# Substitutions in a minibinder against an AMMECR1 domain-containing protein

An exposed strand edge poses a double chemical problem: a partner must meet its backbone hydrogen-bonding groups while fitting side chains among the neighboring residues. The site on this AMMECR1 domain-containing protein from Desulfovibrionaceae combined such an edge with nonpolar patches and charges of both signs. All structures and binding outcomes here were estimated by computation, and none was measured.

Target sequence: MFKTEELEFSQAEKQYLYKIAKESISQALNEPQKTINEIQTPKSKVLQQKLGAFVTLKKNHALRGCIGTLIGVEPLFVNVWKMARAAAFNDPRFRPLTSEELKDVEISITVMGEISPCPNPKDIELGKHGLIMRTKDGRKQGLLLPQVPIEQGWNLDTFLAQTCVKAGLPEAAWQNDNVEILWFEGIIL

Starting 63-residue binder: MKEPKNILEFSKAAREITTKEEAEELYKWFKKFLKENGLEKKFSGVLEPLEDGSYALKIEQFI

The two are predicted to dock like this:
């Protein structure tokens, strides 16, 4: 497994990312006809690294939107700004978020470590590793973030099974030679 | 540039492209891949110019 080495976020950096995620959604709600946003570049170097990330919105402890990127092509703070809006307004499972809903929304941000083949499923640590199940032909894929098994009270076998289900595969499919298990460390901010 | 065969390969290729022509070619391949595999409801791609004058294919995943 290849790990995200030495990525650490200070409380100030975490607070900054949460603030800009909420500001991004609020600005889009208040000025729906305007798309121009000025994001001041933070001094923090880790916030400027090109890192993949997912922004998760929850309302009443239930999923309200979750969109992200596996690999970062823009600085993390820019990516978070854009993924917060995408999660709020462009998740096809939900209607666009309303101003009234925003006050009741909980935002979480998961930063993606490097994704690699998982050589031994027994090494997967709940709360630390996210999983991707994919068929070798690339036609089916599913991803679960590292917080999911903790939030659900799942053991490892259930985490593996539910990631298969997420990919549209049978629960035991991860044992099939035709299915690849990939993993990554997810840094939950 | 070799045509990617899965989402992760597309995501890695998107990180490495530098010209508009590369980005447009990768974007065309990505749209075809999503359509052929019924993945359009789980993933999208956005072709964006970046501040340094390069181009990015930004691949978004819904989970």
């Amino acid at each position: 497994m290849f790990k995200t080495e030495e990525l650490e976020f200070s409380q100030a950096e975490k607070q900054y990312l949460y603030k800009i995620a909420k500001e991004s959604i609020s600005q889009a709600l208040n000025e729906p006809q305007k798309t121009i946003n000025e994001i001041q570049t933070p001094k923090s170097k880790v916030l400027q690294q090109k890192l993949g990330a997912f922004v998760t919105l929850k309302k009443n402890h239930a999923l309200r939107g979750c969109i992200g990127t596996l690999i970062g092509v823009e600085p993390l703070f820019v990516n978070v700004w854009k993924m917060a809006r995408a999660a709020a307004f462009n998740d096809p499972r939900f209607r666009p978020l309303t101003s009234e809903e925003l006050k009741d929304v909980e935002i979480s941000i998961t930063v993606m470590g490097e994704i690699s083949p998982c050589p031994n499923p027994k090494d997967i640590e709940l709360g630390k590793h996210g999983l991707i199940m994919r068929t070798k032909d690339g036609r089916k894929q599913g991803l679960l973030l590292p917080q999911v098994p903790i939030e659900q009270g799942w053991n490892l076998d259930t985490f593996l099974a539910q990631t298969c289900v997420k990919a549209g595969l049978p629960e035991a499919a991860w044992q099939n030679d035709n299915v690849e298990i990939l993993w990554f460390e997810g840094i939950i901010l | 540039m070799k045509e990617p065969k899965n989402i992760l390969e597309f995501s890695k290729a998107a990180r490495e492209i530098t010209t508009k022509e590369e980005a447009e070619e990768l974007y065309k391949w990505f749209k075809k891949f999503l359509k052929e595999n019924g993945l359009e409801k789980k993933f999208s791609g956005v072709l964006e110019p970046l501040e340094d004058g390069s181009y990015a294919l930004k691949i978004e995943q819904f989970i």

Initially, the binder's second strand and the residue ending it paired with the target backbone, Gln61 with target Gly68 and Ile63 with target Cys66. Its first helix rested against target Ile71. Each round altered the best design so far, called the parent.

## Round 1: p.Lys5Asn and p.Lys12Val

Together, p.Lys5Asn and p.Lys12Val were predicted to impair binding severely. Binder Lys5, in a loop, had grazed target Asp137 and Gly138, while Lys12, in the first helix, had grazed target Ile71. The variant could not be placed reliably, and those faint contacts did not explain why. The parent was kept.

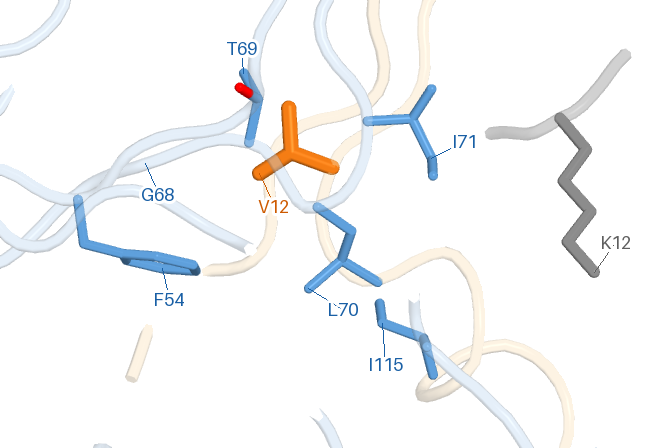
The p.Lys12Val substitution, overlaid on the parent's pose near target Leu70 and Ile71, with the old side chain gray, the new one orange and target residues blue. These views use one predicted model apiece and draw its polar contacts as dashes; the description keeps to bonds found in a majority of the models.

## Round 2: p.Leu57Val

With p.Leu57Val, predicted affinity rose. Both residues at this second-strand position only brushed target Val73. Elsewhere, binder Lys12 settled against target Ile71, and binder Ala56 lost contact with target Val73. Valine suits strands, so the benefit may have come through the binder's own structure. This variant became the parent.

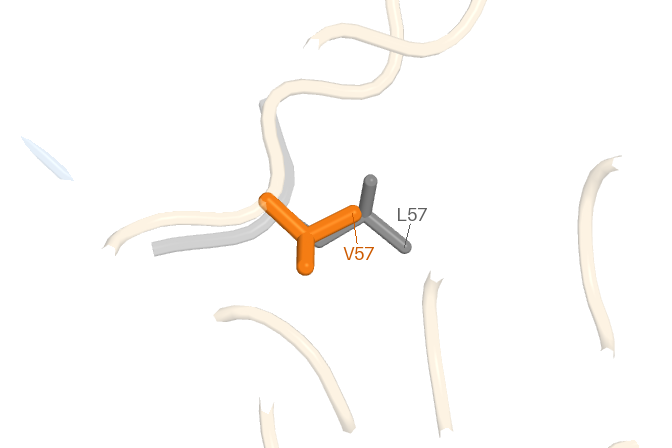
The p.Leu57Val substitution, with no target residue close enough to be drawn.

## Round 3: p.Lys58Asn

The calculation disfavored p.Lys58Asn. Binder Lys58, on the second strand, had lain against target Val73 and formed a salt bridge with target Glu74, despite the nearby positive charge of target Lys82. Asparagine offered only a hydrogen bond to Glu74, apparently a poor trade for lysine's reach and charge. Lysine stayed.

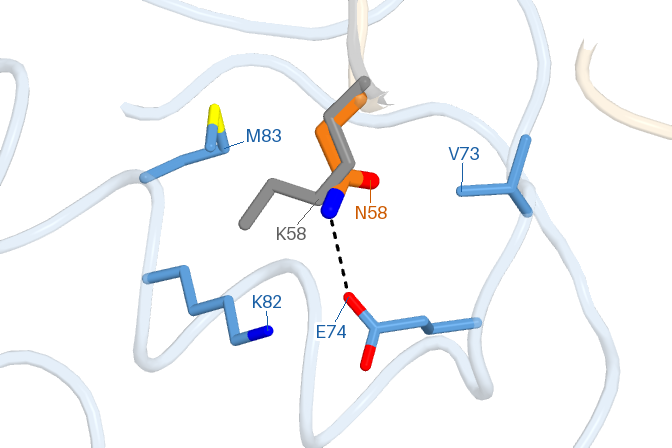
The p.Lys58Asn substitution beside target Val73, Glu74 and Lys82.

## Round 4: p.Phe33Thr and p.Glu48Ser

Combining p.Phe33Thr with p.Glu48Ser was predicted to weaken binding greatly, and no dependable complex emerged. Binder Phe33, in the second helix, had skimmed target Gly138. Glu48, on the first strand, had paired with target Lys82, although close to the like-charged target Glu74. Losing either aromatic bulk or that salt bridge could have been responsible. Both were retained.

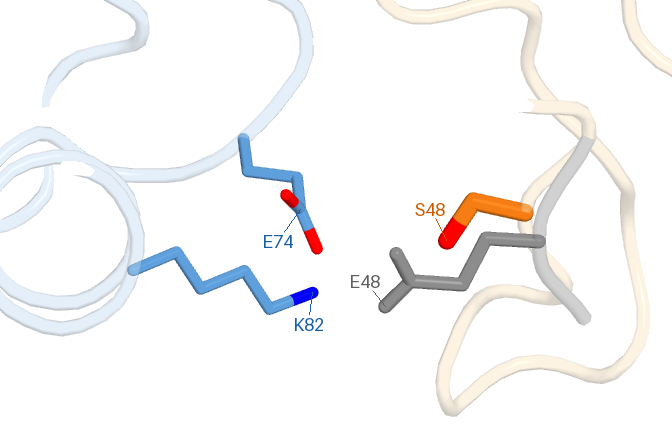
The p.Glu48Ser substitution near target Glu74 and Lys82.

## Round 5: p.Phe43Trp and p.Lys58Val

Predicted affinity fell sharply with p.Phe43Trp and p.Lys58Val, leaving the binding arrangement uncertain. Binder Phe43, on the first strand, had lightly touched target Gln141. Tryptophan added bulk there, while valine could not reproduce the salt bridge from Lys58 to target Glu74. Their effects could not be separated, and neither was adopted.

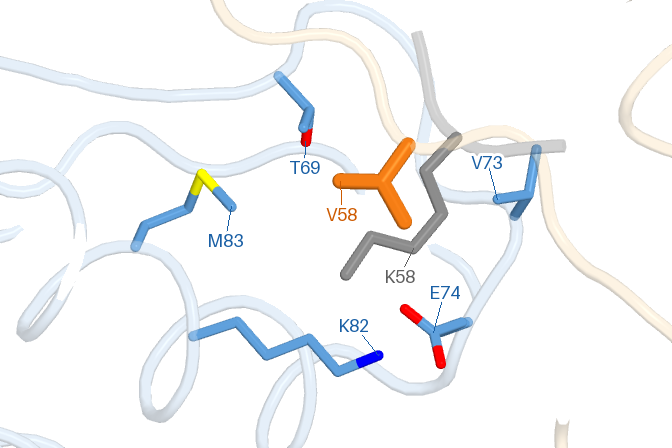
The p.Lys58Val substitution near target Val73, Glu74 and Lys82.

## Round 6: p.Ser11Val

The p.Ser11Val substitution was strongly disfavored by the calculation. Binder Ser11 had sat against target Ile71, and the variant had no trustworthy placement. Although valine is nonpolar like that neighbor, its branched side chain may have crowded the contact or strained the first helix. Serine remained.

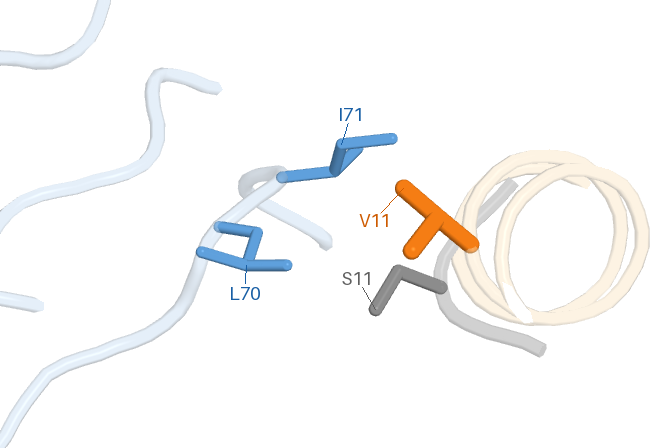
The p.Ser11Val substitution, overlaid on the parent's pose beside target Leu70 and Ile71.

## Round 7: p.Gln61Met

Introducing p.Gln61Met was predicted to impair binding. Methionine preserved glutamine's contact with target Phe54 and backbone bond to target Gly68, and also reached target Leu143. However, binder Asn6 no longer nestled against target Arg134. The added nonpolar contact may not have offset that loss, and the parent stood.

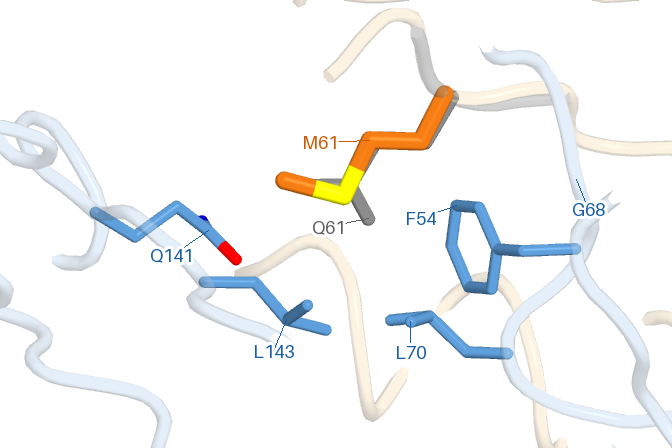
The p.Gln61Met substitution among target Phe54, Gly68 and Leu143.

## Round 8: p.Glu60Asp

Under p.Glu60Asp, predicted affinity dropped steeply and the complex could not be modelled with confidence. Binder Glu60 had leaned on target Met83. Aspartate is one methylene shorter, which plausibly removed nonpolar contact and drew the charge toward the paired strands. Glutamate was kept.

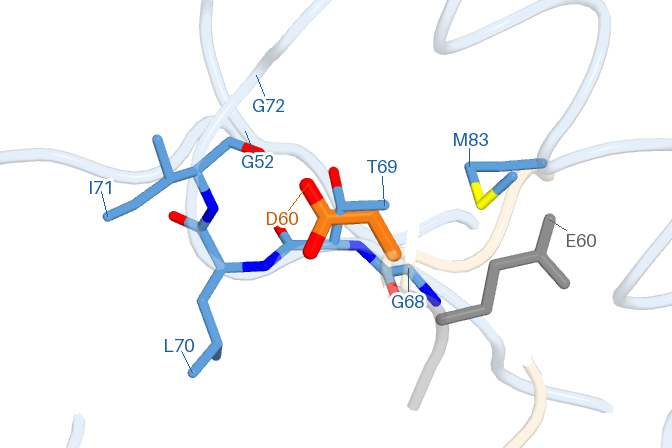
The p.Glu60Asp substitution, overlaid on the parent's pose near target Gly68, Thr69 and Met83.

## Round 9: p.Ile63Ala

The p.Ile63Ala substitution was predicted to strengthen binding. The binder's terminal isoleucine had contacted target Phe54, Cys66, Leu143 and Leu145. Alanine gave up the leucines but retained the other contacts, along with hydrogen bonds from its backbone to target Cys66 and Arg93. A smaller side chain perhaps let the terminus seat more comfortably. Ala63 was carried forward.

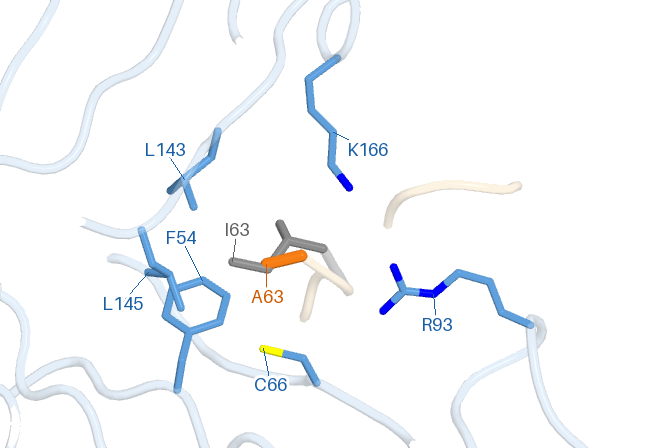
The p.Ile63Ala substitution among target Phe54, Cys66, Arg93, Leu143 and Leu145.

## Round 10: p.Gln61Glu

With p.Gln61Glu, binding was predicted to weaken drastically, and no credible binding mode was found. Binder Gln61 had lain against target Phe54 while pairing with target Gly68. Glutamate has nearly the same shape, suggesting that a negative charge was costly in these nonpolar surroundings. It was discarded.

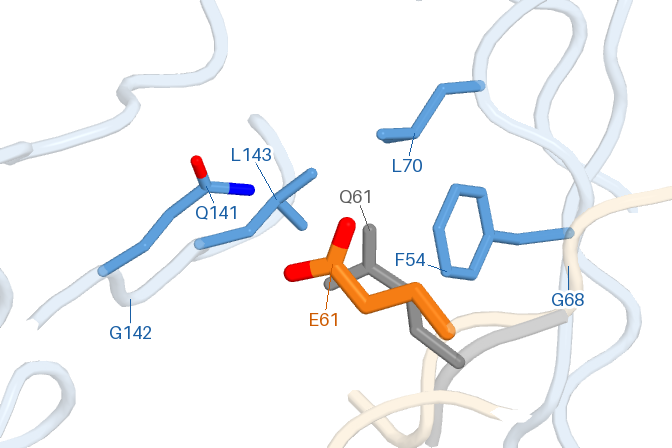
The p.Gln61Glu substitution near target Phe54, Gly68, Leu70 and Leu143.

## Round 11: p.Ala63Gly

The calculation heavily disfavored p.Ala63Gly. Glycine kept the backbone pairing with target Cys66, but lost alanine's snug fit against target Phe54 and Cys66. Its other backbone hydrogen bond moved from target Arg93 to target Lys166. The methyl group probably anchored a terminus that glycine left too flexible, and alanine stayed.

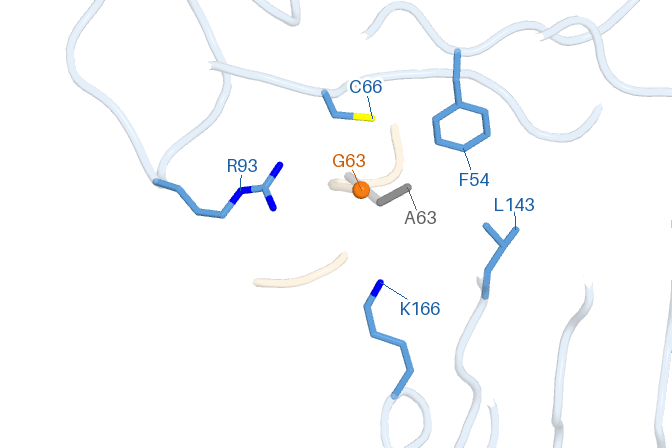
The p.Ala63Gly substitution near target Phe54, Cys66, Arg93 and Lys166.

## Round 12: p.Lys58Tyr

Predicted affinity fell markedly with p.Lys58Tyr. The ring contacted target Val73 and Met83, but the salt bridge to target Glu74 disappeared. Binder Ile59, Glu60 and Ala63 gained contacts, while binder Leu50 parted from target Glu74 and binder Phe62 from target Ile67. As with asparagine, new contacts apparently could not replace lysine, which was retained.

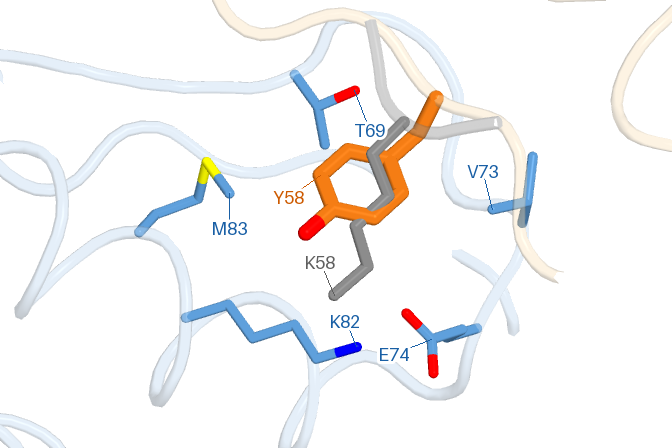
The p.Lys58Tyr substitution among target Val73, Glu74, Lys82 and Met83.

## Round 13: p.Asn37Asp

The p.Asn37Asp substitution was predicted to impair binding badly, leaving the binder's position unresolved. Binder Asn37, in the second helix, had rested against target Arg139. Aspartate might have attracted that arginine, but target Asp137 lay in the same loop and may have repelled it. The parent was unchanged.

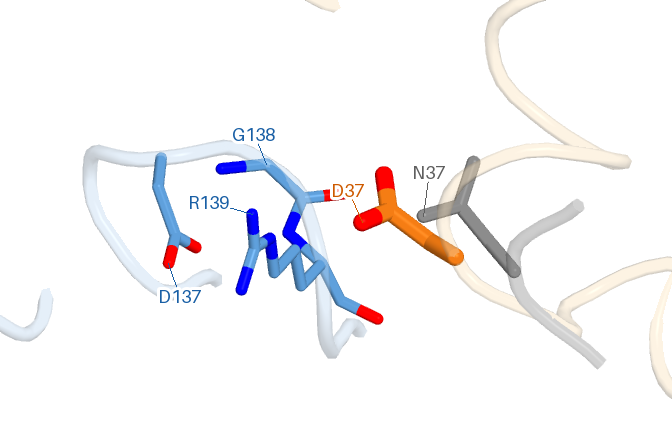
The p.Asn37Asp substitution beside target Asp137, Gly138 and Arg139.

## Round 14: p.Ser11Arg and p.Glu60Tyr

Pairing p.Ser11Arg with p.Glu60Tyr lowered predicted affinity greatly and yielded no reliable complex. Binder Ser11 had contacted target Ile71, and binder Glu60 had contacted target Met83. Both replacements were bulkier, so either could have crowded the interface. Neither was kept.

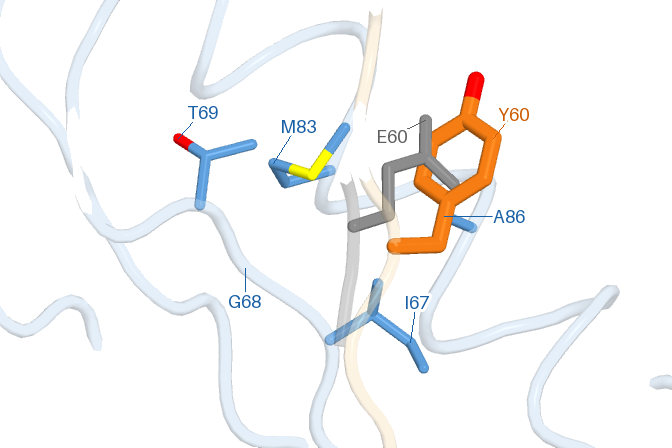
The p.Glu60Tyr substitution, overlaid on the parent's pose near target Ile67, Met83 and Ala86.

## Round 15: p.Ile59Leu

The calculation strongly disfavored p.Ile59Leu and could not place the variant convincingly. Binder Ile59 had only glancing contact with target Gly68 and Thr69, too little to explain the result. Isoleucine branches nearer the backbone than leucine and may have supported the second strand better. It remained.

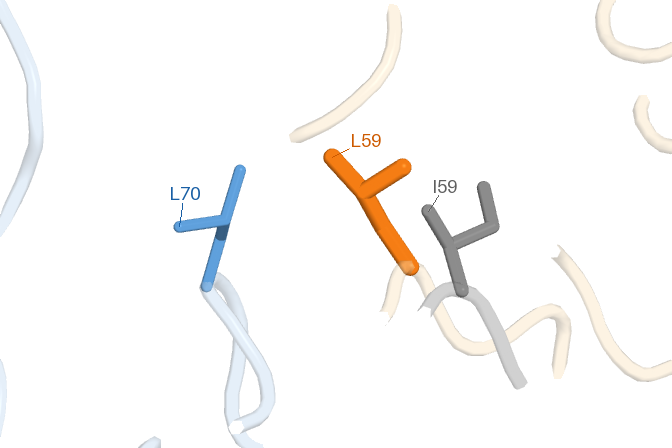
The p.Ile59Leu substitution near target Leu70.

## Round 16: p.Gln61Val and p.Phe62Tyr

Together, p.Gln61Val and p.Phe62Tyr were predicted to improve binding. Valine maintained the interactions with target Phe54 and Gly68 and added target Leu70. Tyrosine, like phenylalanine, lay against target Ile67 and Pro92. Binder Ile7 and Phe43 gained interactions with target Gln141, and binder Lys42 bonded to the backbone of target Ala167, while binder Leu50 left target Glu74.

Compact, strand-favoring valine may have fitted where flexible methionine and charged glutamate had not, but neither substitution was tested alone. Both entered the parent.

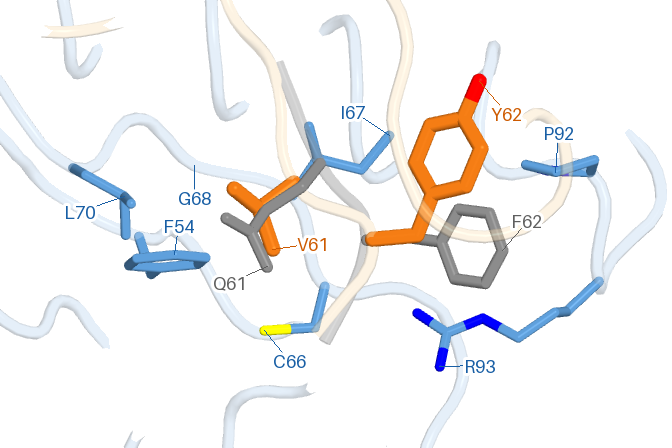
The p.Gln61Val and p.Phe62Tyr substitutions among target Phe54, Ile67, Gly68, Leu70 and Pro92.

## Round 17: p.Leu47Lys and p.Glu60Leu

With p.Leu47Lys and p.Glu60Leu, predicted affinity was essentially unchanged. Binder position 47, on the first strand, made no consistent target contact with either residue. Leu60 touched target Ile67 and Met83 just as glutamate had, and binder Lys58 regained contact with target Val73. This suggested that position 60 depended more on nonpolar reach than on charge. The parent was retained.

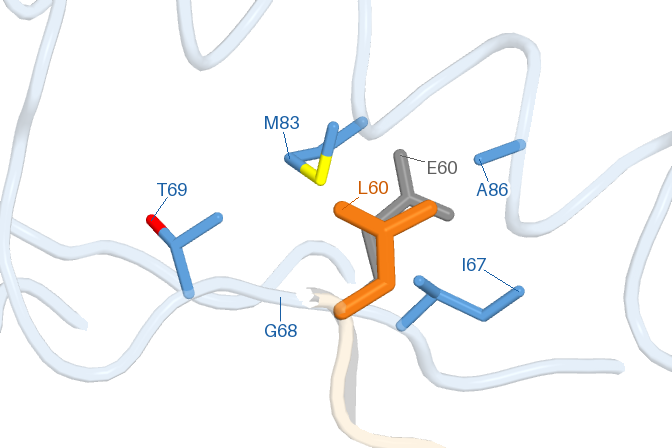
The p.Glu60Leu substitution near target Ile67, Met83 and Ala86.

## The resulting design

The best design came from round 16 and carried p.Leu57Val, p.Gln61Val, p.Phe62Tyr and p.Ile63Ala. Its interface was modelled with confidence, and its predicted binding was far better than that of the starting binder.

Final sequence: MKEPKNILEFSKAAREITTKEEAEELYKWFKKFLKENGLEKKFSGVLEPLEDGSYAVKIEVYA

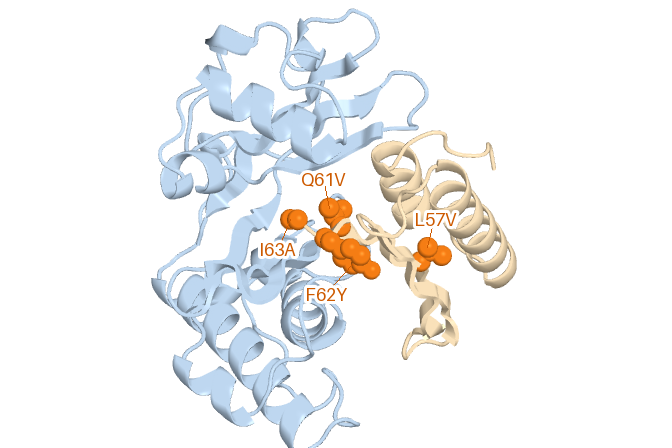
The final complex, with the target pale blue, the binder pale orange and side chains differing from the start shown as orange spheres.

## What this target wants from a binder

The predictions favored a strand paired with target Gly68 and Cys66 through binder positions 61 and 63. Position 63 did best with alanine against target Phe54, ahead of isoleucine and glycine. Valine at 61, beside target Phe54 and Leu70, was favored together with tyrosine at 62, against target Ile67 and Pro92. Position 60 appeared to need enough aliphatic length to reach target Met83, and the strand preferred branching near the backbone, with Val57 and Ile59.

Around this strand, the calculations favored keeping small Ser11 against target Ile71 and neutral Asn37 beside target Arg139. Lys58 was also preferred, although its salt bridge to target Glu74 was absent from the final model. Binder Glu48 still paired with target Lys82, but its contribution was never isolated.

The predictions argued against acids at binder positions 37 and 61, methionine at 61, aspartate at 60, valine at 11, leucine at 59 and glycine at 63. They also cautioned against trading Lys58 for an aromatic ring simply to gain nonpolar contact.